Side-chain replacements in a minibinder against a RapZ C-terminal domain protein

The target is a RapZ C-terminal domain-containing protein from Spirochaetales, and the sequence used here may be just one domain of it. The site consists of a beta strand available for backbone pairing, a largely hydrophobic helix face beside it, and loops at either end.

Target sequence: MSEHAESGEKLTVSVKSFSYRRGIPEDTSGNGGGFVFDCRAILNPGREKEYALLTGKDRAVEQFLLEKTQIEAFLDSAEKLVALSLNEYIKRGYTHLEVNFGCTGGQHRSVYSAERMASFLRETFPQINVELHHTELELKE

Starting minibinder, 66 residues: KIYIYIKIVNLPNGRKIILKIIYDDDDDDKYPFYIIFQLEGPPDDDEDEYAKAMEKLAEIAIEILQ

This is the structural model for those sequences.
């Protein structure tokens, strides 16, 4: 029943990508909190045949997003907010935090964003656990 | 008691980005919270204005959560 860590339990950050067609992932932790970031205004590589069957984990898509879009500026803002909030979650002894990135298809922009956030959190907060889930990619496997 | 803070930034072409901060204010503490950034209106490629709005809203969220 306890909603907080009583003995220094590690905080788990669950980073997810999702499709707005399916909806925001459910937080089943019961005692967390979280973020929903909307990637739909970032230029969509999925409209080009070259990228349509690729994902945000493929180098070609990553390169397009880095070179042709404003996704870096968008993610810089998201990382800053999440990092500051996470410091407070750690101090308060909370054990769970959701960080969700969505786009229309859940395949390119949100996948790249979730990968970048997970990497950032692992590098910046070695004391936490980071889980990464690409909800649309997992359904297509 | 559940509180919802809402801040809206208008974007070109009738679009907007909405910041929602949702928290239980029983103890004058905003933790834990849910924060939602949401685009309303048609998607298009005016990314510079979106990134600027996101930066502004992230700063507002940080101020509110202090």
């Amino acid at each position: 029943m306890s909603e907080h860590a009583e003995s220094g339990e590690k905080l788990t950050v669950s980073v997810k990508s999702f499709s707005y067609r399916r909806g925001i992932p459910e937080d089943t932790s019961g005692n967390g909190g979280g973020f929903v970031f909307d990637c739909r205004a970032i230029l969509n590589p999925g409209r080009e045949k070259e990228y349509a069957l690729l994902t945000g984990k493929d180098r070609a898509v990553e390169q397009f997003l880095l070179e042709k879009t404003q996704i870096e500026a968008f993610l810089d803002s998201a990382e800053k907010l999440v990092a500051l909030s996470l410091n407070e979650y750690i101090k308060r002894g909370y054990t769970h935090l959701e960080v969700n990135f969505g786009c229309t298809g859940g395949q390119h922009r949100s996948v790249y964003s979730a990968e970048r956030m997970a990497s950032f959190l692992r590098e910046t907060f070695p004391q936490i656990n980071v889980e990464l889930h690409h909800t649309e990619l997992e359904l297509k496997e | 008691k559940i509180y919802i803070y809402i801040k809206i930034v208008n974007l070109p072409n009738g679009r907007k980005i909405i910041l929602k901060i949702i928290y239980d204010d029983d103890d004058d503490d905003k933790y834990p919270f849910y924060i939602i950034f949401q685009l309303e209106g048609p998607p298009d490629d005016d990314e510079d204005e979106y990134a600027k709005a996101m930066e502004k809203l992230a700063e507002i969220a940080i101020e509110i959560l202090q």

All structures and outcomes here are model predictions, untested by experiment.

In the starting model, the binder's third strand, Phe33 to Leu39, runs along target Gly34 to Arg40, while its helix covers target Phe74, Leu81 and Leu84. At one end, binder Tyr31 and Pro32 meet target Tyr89 and Tyr94. At the other, binder Glu47 reaches target Leu43 and Gln70. A script chooses the replacements, and each candidate is built on and compared with the template, meaning the best design so far.

The first candidate changes Ala51 to Leu and Ala58 to Val in the binder helix. Here's the takeaway: predicted binding improves. Both alanines only graze the target, whereas Leu51 rests against target Gln70, Ala73 and Phe74, and Val58 against target Ser77 and Leu81. The larger hydrophobic groups probably fill spare room between the helices, though their contributions cannot be separated. Both enter the template.

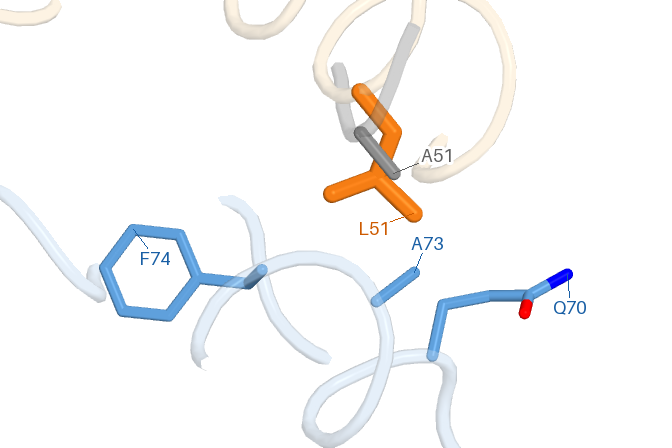
Binder Ala51 to Leu beside target Gln70, Ala73 and Phe74, with the old side chain gray, the new one orange and target residues blue. These views use one predicted model apiece and draw its polar contacts as dashes; the text goes by what most predictions agree on, which may be fewer bonds.

Next come binder Pro32 to Leu, in a loop, and Tyr34 to Ala, in the pairing strand. The model suggests that they greatly hinder recognition of the target. Proline nestles among target Gly32, Gly33, Tyr89 and Tyr94, but leucine meets target Ser85 instead. Alanine loses nearly all of the tyrosine's coverage of target Gly33, Gly34 and Val36. Losing a rigid loop residue, a broad ring, or both could explain the drop, and the template stays.

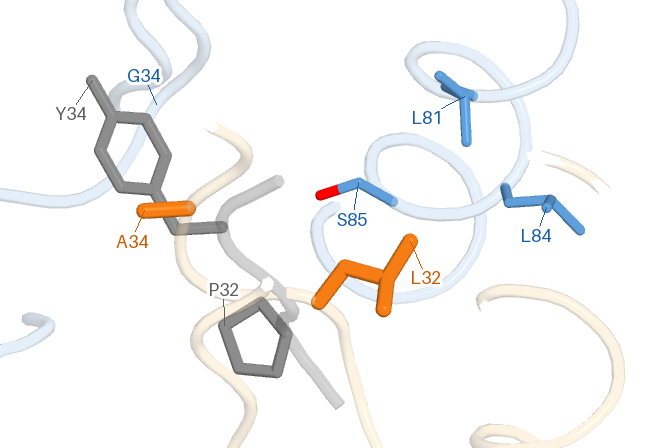
Binder Pro32 to Leu and Tyr34 to Ala, with the old binder laid onto the new pose, near target Gly34, Leu81, Leu84 and Ser85.

Another candidate changes Phe33 to Pro and Tyr34 to Arg in the binder strand. In silico, its affinity is on par with the template's, and it is not adopted. Proline keeps the backbone hydrogen bond to target Gly34, while arginine only brushes target Ile24, Gly34 and Val36. Preserved strand pairing may be why the lighter packing is tolerated.

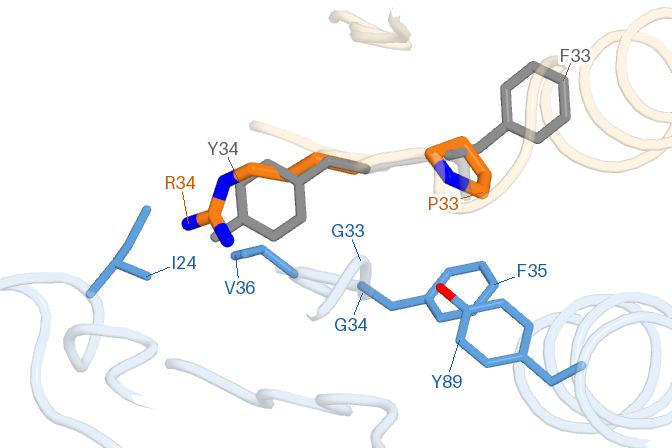
Binder Phe33 to Pro and Tyr34 to Arg with target Ile24, Gly33 to Val36, and Tyr89.

Binder Arg15 to Lys, in the second strand, with Leu51 to Ile, in the helix, is annotated as affinity-neutral in the prediction. Lysine gives up a marginal contact with target Ala41. Isoleucine covers target Gln70, Ala73 and Phe74 as leucine does, suggesting that either hydrophobic shape fits there. The template is unchanged.

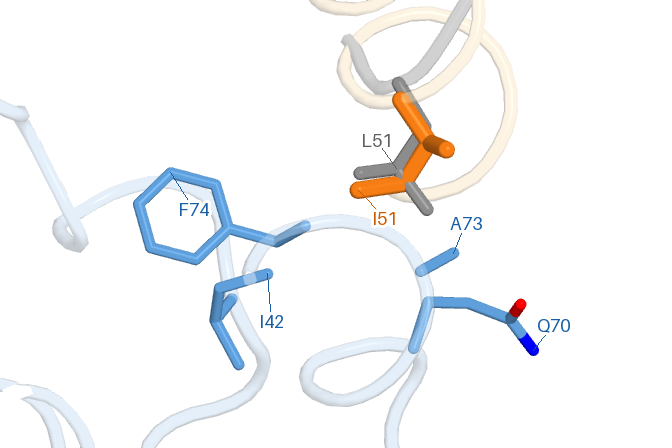
Binder Leu51 to Ile with target Ile42, Gln70, Ala73 and Phe74.

With the binder loop replacements Tyr31 to Phe and Asp44 to Glu in place, modelled binding is about the same as the template's. Phenylalanine still lies against target Glu88, Tyr89, Arg92 and Tyr94, although the hydrogen bond to Tyr94 goes. Glutamate loses the aspartate's salt bridges to target Arg47 and Arg109 and its backbone bond to target Arg40. These polar links may add little net benefit, as is common where water competes for them. Neither replacement is kept.

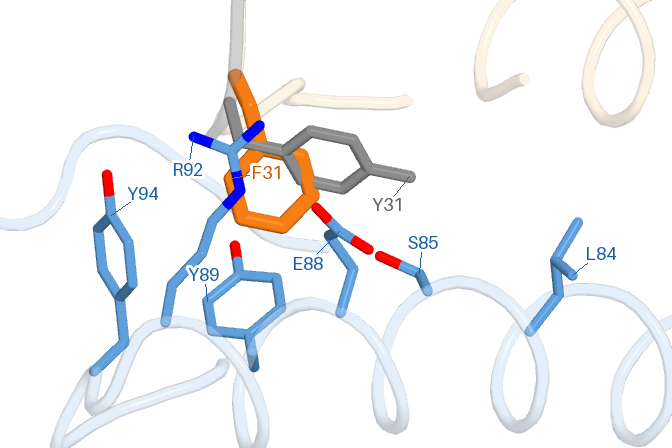
Binder Tyr31 to Phe with target Glu88, Tyr89, Arg92 and Tyr94.

The candidate with Asp48 to Gln, early in the binder helix, and Gln66 to Tyr, at the chain's end, is expected to keep the template's affinity. Gln48 loses the hydrogen bond to target Gln70. Tyr66 retains contact with target Leu84 and adds packing and a hydrogen bond to target Ser85. The effects may cancel or both be small, and the template stays.

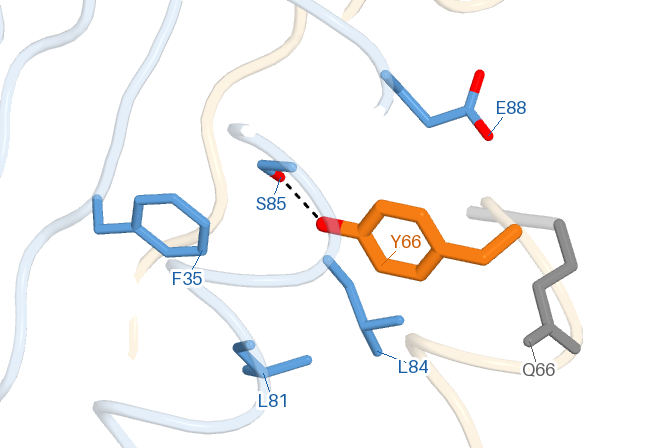
Binder Gln66 to Tyr with target Phe35, Leu81, Leu84, Ser85 and Glu88.

For binder Phe33 to Leu in the strand and Leu51 to Asn in the helix, the takeaway is that predicted binding deteriorates. Leu33 preserves the backbone bond to target Gly34. Asn51 hydrogen-bonds to the backbone of target Gln70 and touches target Ala73, but no longer reaches target Phe74. A polar amide plausibly suits this patch less than leucine or isoleucine, though the strand replacement may contribute. Both are dropped.

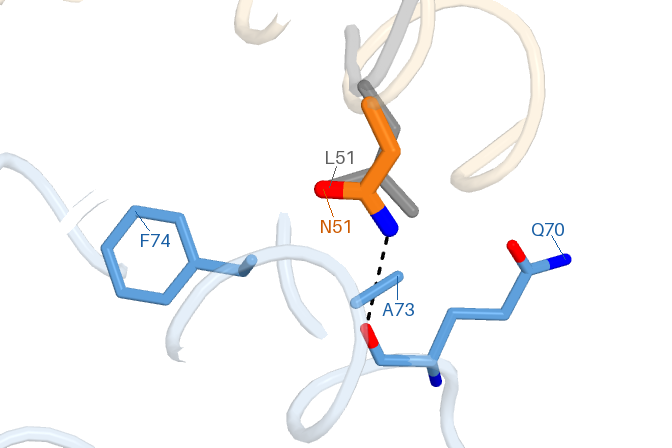
Binder Leu51 to Asn with target Gln70, Ala73 and Phe74.

Now take Leu39 to Glu at the end of the binder strand and Ile62 to Trp in its helix. The model suggests that the pair severely hinders recognition, so it is set aside. Glutamate still bonds to target Asp38 and contacts target Ala41, but loses the leucine's hold on target Arg40. Tryptophan leans on target Leu84, where isoleucine meets target Lys80. Either a negative charge close to target Asp38 or the bulky indole could be responsible.

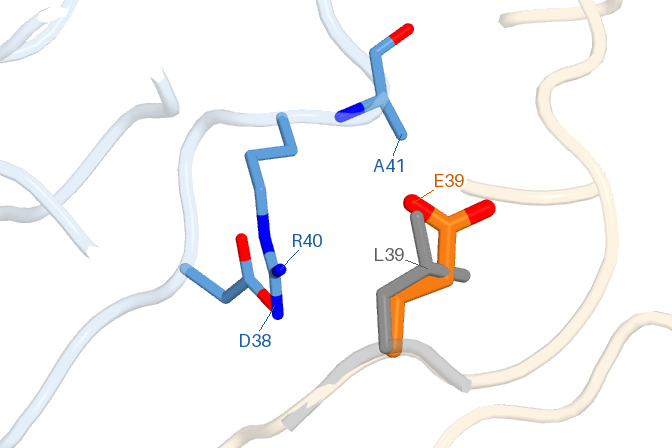
Binder Leu39 to Glu with target Asp38, Arg40 and Ala41.

The next candidate changes binder strand residues Arg15 to Glu and Phe37 to Tyr. In silico, affinity declines sharply relative to the template, which stays. The contacts do not explain this well. Tyrosine keeps the packing against target Phe37 and Leu81 and even adds a backbone bond to target Asp38, while glutamate loses only a faint touch on target Ala41. Burying a hydroxyl may be costly, but so may reversing a charge.

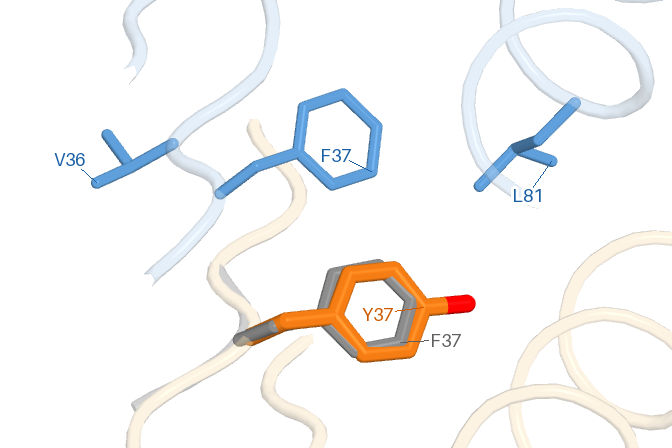
Binder Phe37 to Tyr with target Val36, Phe37 and Leu81.

For Glu47 to His and Asp48 to Asn, where a binder loop enters the helix, the computed verdict is affinity-reducing. Asparagine keeps the hydrogen bond to target Gln70. Histidine still touches target Leu43 and Gln70, but lacks the glutamate's bonds to their backbones and its contacts with target Ile42 and Thr69. Leaving those backbone groups without a partner may be the cost. Neither replacement carries forward.

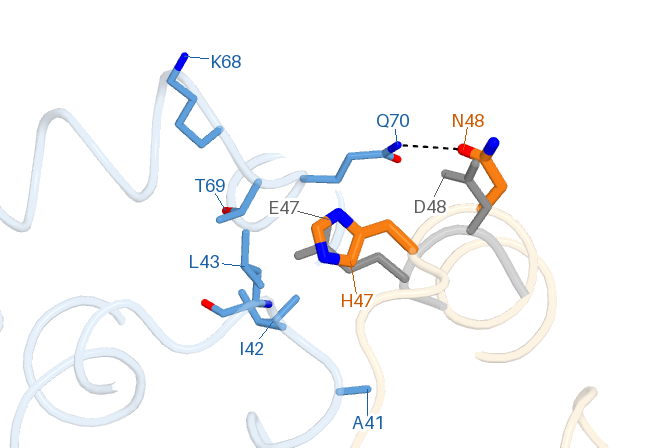
Binder Glu47 to His and Asp48 to Asn with target Ala41 to Leu43 and Lys68 to Gln70.

With binder Glu47 to Ile in the loop and Tyr50 to Ile in the helix, predicted binding is far weaker than the template's. Ile47 retains only packing against target Gln70. Ile50 touches target Ala41 but loses target Phe74 and the hydrogen bond to the backbone of target Asp38. Giving up loop anchoring and aromatic packing together probably loosens this end of the interface, and the candidate is discarded.

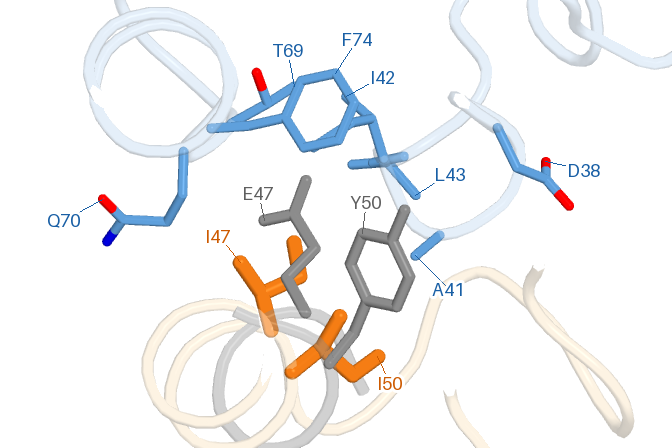
Binder Glu47 to Ile and Tyr50 to Ile with target Asp38, Ala41, Leu43, Gln70 and Phe74.

The candidate with binder Phe37 to Arg in the strand and Glu47 to Val in the loop is expected to lose a great deal of affinity. Arginine abandons target Phe37 and Leu81 and the backbone bond to target Val36, while valine keeps only target Gln70. The whole binder shifts, and its distant contacts with target Arg92 disappear. A charge at the hydrophobic center is a likely cause, although it is not tested alone. The template stays.

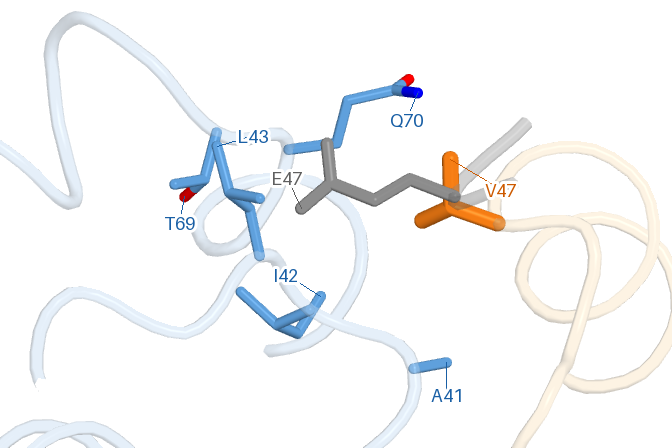
Binder Glu47 to Val with target Ala41, Ile42, Leu43, Thr69 and Gln70.

For binder Glu47 to Gly in the loop and Tyr50 to Phe in the helix, the takeaway is that predicted binding improves. Glycine makes no lasting target contact. Phenylalanine loses the bond to target Asp38 but stays against target Ala41 and Phe74. Meanwhile, binder Asp45 and Asp46 gain backbone bonds to target Ala41, and binder Phe37 gains one to target Asp38. Glycine may let the loop adopt a shape that histidine, isoleucine and valine disfavor, though neither replacement can be credited alone. Both join the template.

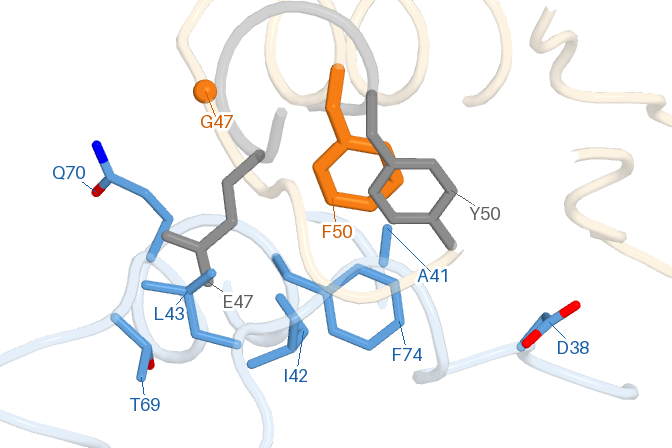
Binder Glu47 to Gly and Tyr50 to Phe with target Asp38, Ala41, Leu43, Gln70 and Phe74.

Next are binder Lys30 to Asp, in a loop, and Tyr34 to Arg, in the strand. The model suggests that they hinder recognition, and they are not kept. Neither residue at position 30 steadily contacts the target, and arginine only skims target Gly33, Gly34 and Val36, which tyrosine covers. Since the same arginine is tolerated alongside binder Pro33 on the earlier template, the loss may reflect the charge reversal or the different context.

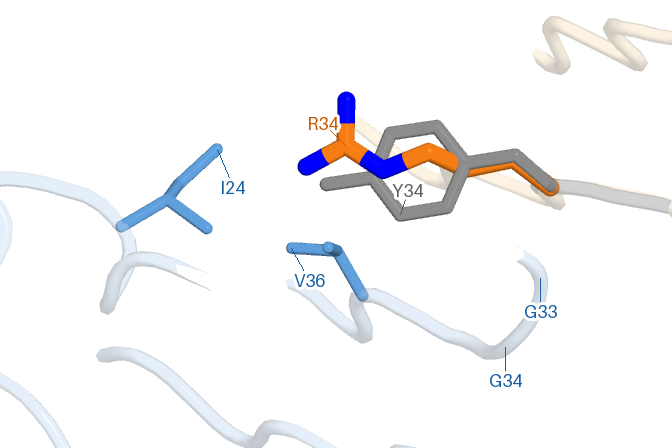
Binder Tyr34 to Arg with target Ile24, Gly33, Gly34 and Val36.

Binder Lys30 to Asp is also paired with Phe37 to Ile in the strand. In silico, affinity declines relative to the template, which stays. Asp30 again has no steady partner. Isoleucine preserves the backbone bonds to target Val36 and Asp38 and touches target Phe37, but misses target Leu81. Its shorter reach may matter, although the shared Asp30 could contribute to both this decline and the previous one.

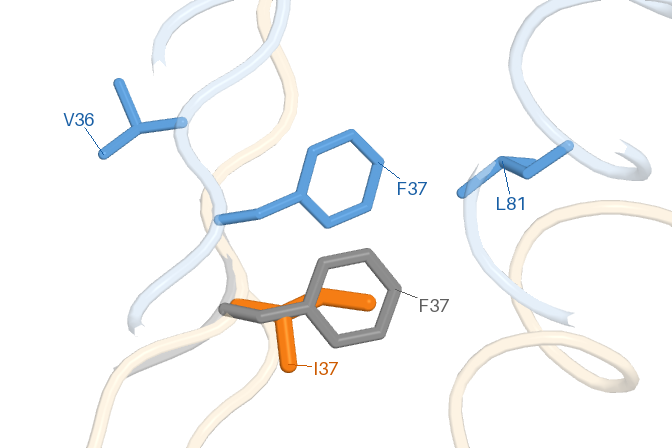
Binder Phe37 to Ile with target Val36, Phe37 and Leu81.

For Met54 to Phe and Glu63 to Asp in the binder helix, the computed verdict is affinity-neutral. Phenylalanine keeps the methionine's contact with target Phe74 and adds target Phe37 and Ser77, while position 63 has no steady contact either way. The extra packing brings no evident predicted gain, and neither replacement is adopted.

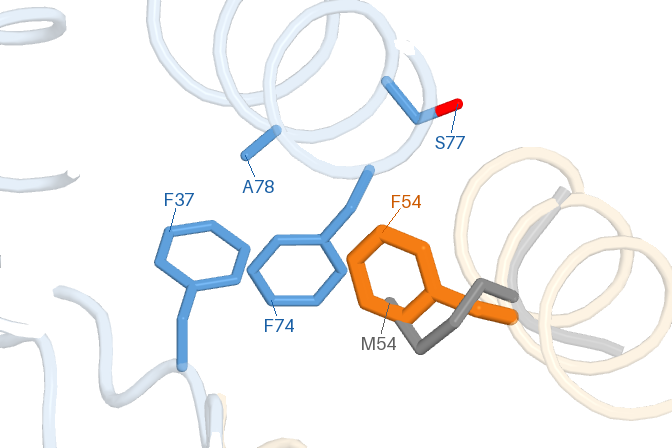
Binder Met54 to Phe with target Phe37, Phe74, Ser77 and Ala78.

The best design overall carries Ala51 to Leu, Ala58 to Val, Glu47 to Gly and Tyr50 to Phe. It is predicted to bind better than the starting design, and its interface is modelled with confidence.

Final sequence: KIYIYIKIVNLPNGRKIILKIIYDDDDDDKYPFYIIFQLEGPPDDDGDEFLKAMEKLVEIAIEILQ

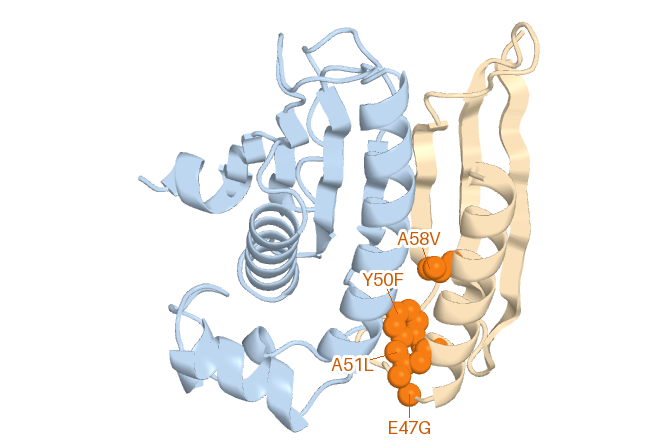
The whole final complex, with the target pale blue, the binder pale orange and side chains that differ from the start as orange spheres.

Against this target, the predictions favor a binder strand paired with target Gly34 to Arg40 and carrying hydrophobic side chains, notably Phe37 against target Phe37 and Leu81, and Leu39 against target Arg40 and Ala41. Leading into that pairing, they favor an aromatic ring at binder position 31 and keeping Pro32 with Tyr34. On the binder helix, they favor an aromatic residue at 50 against target Phe74, leucine or isoleucine at 51, methionine or phenylalanine at 54, and valine at 58. Binder Gly47 together with Phe50 appears to help the preceding loop pair its backbone with target Ala41.

The predictions disfavor candidates with a charge at binder position 37 or 39, tyrosine or isoleucine at 37, a polar residue at 51, or histidine, isoleucine or valine at 47. They also disfavor those that turn binder Arg15 or Lys30 acidic. Because every candidate carries a pair of replacements, each of these single-position preferences remains an inference.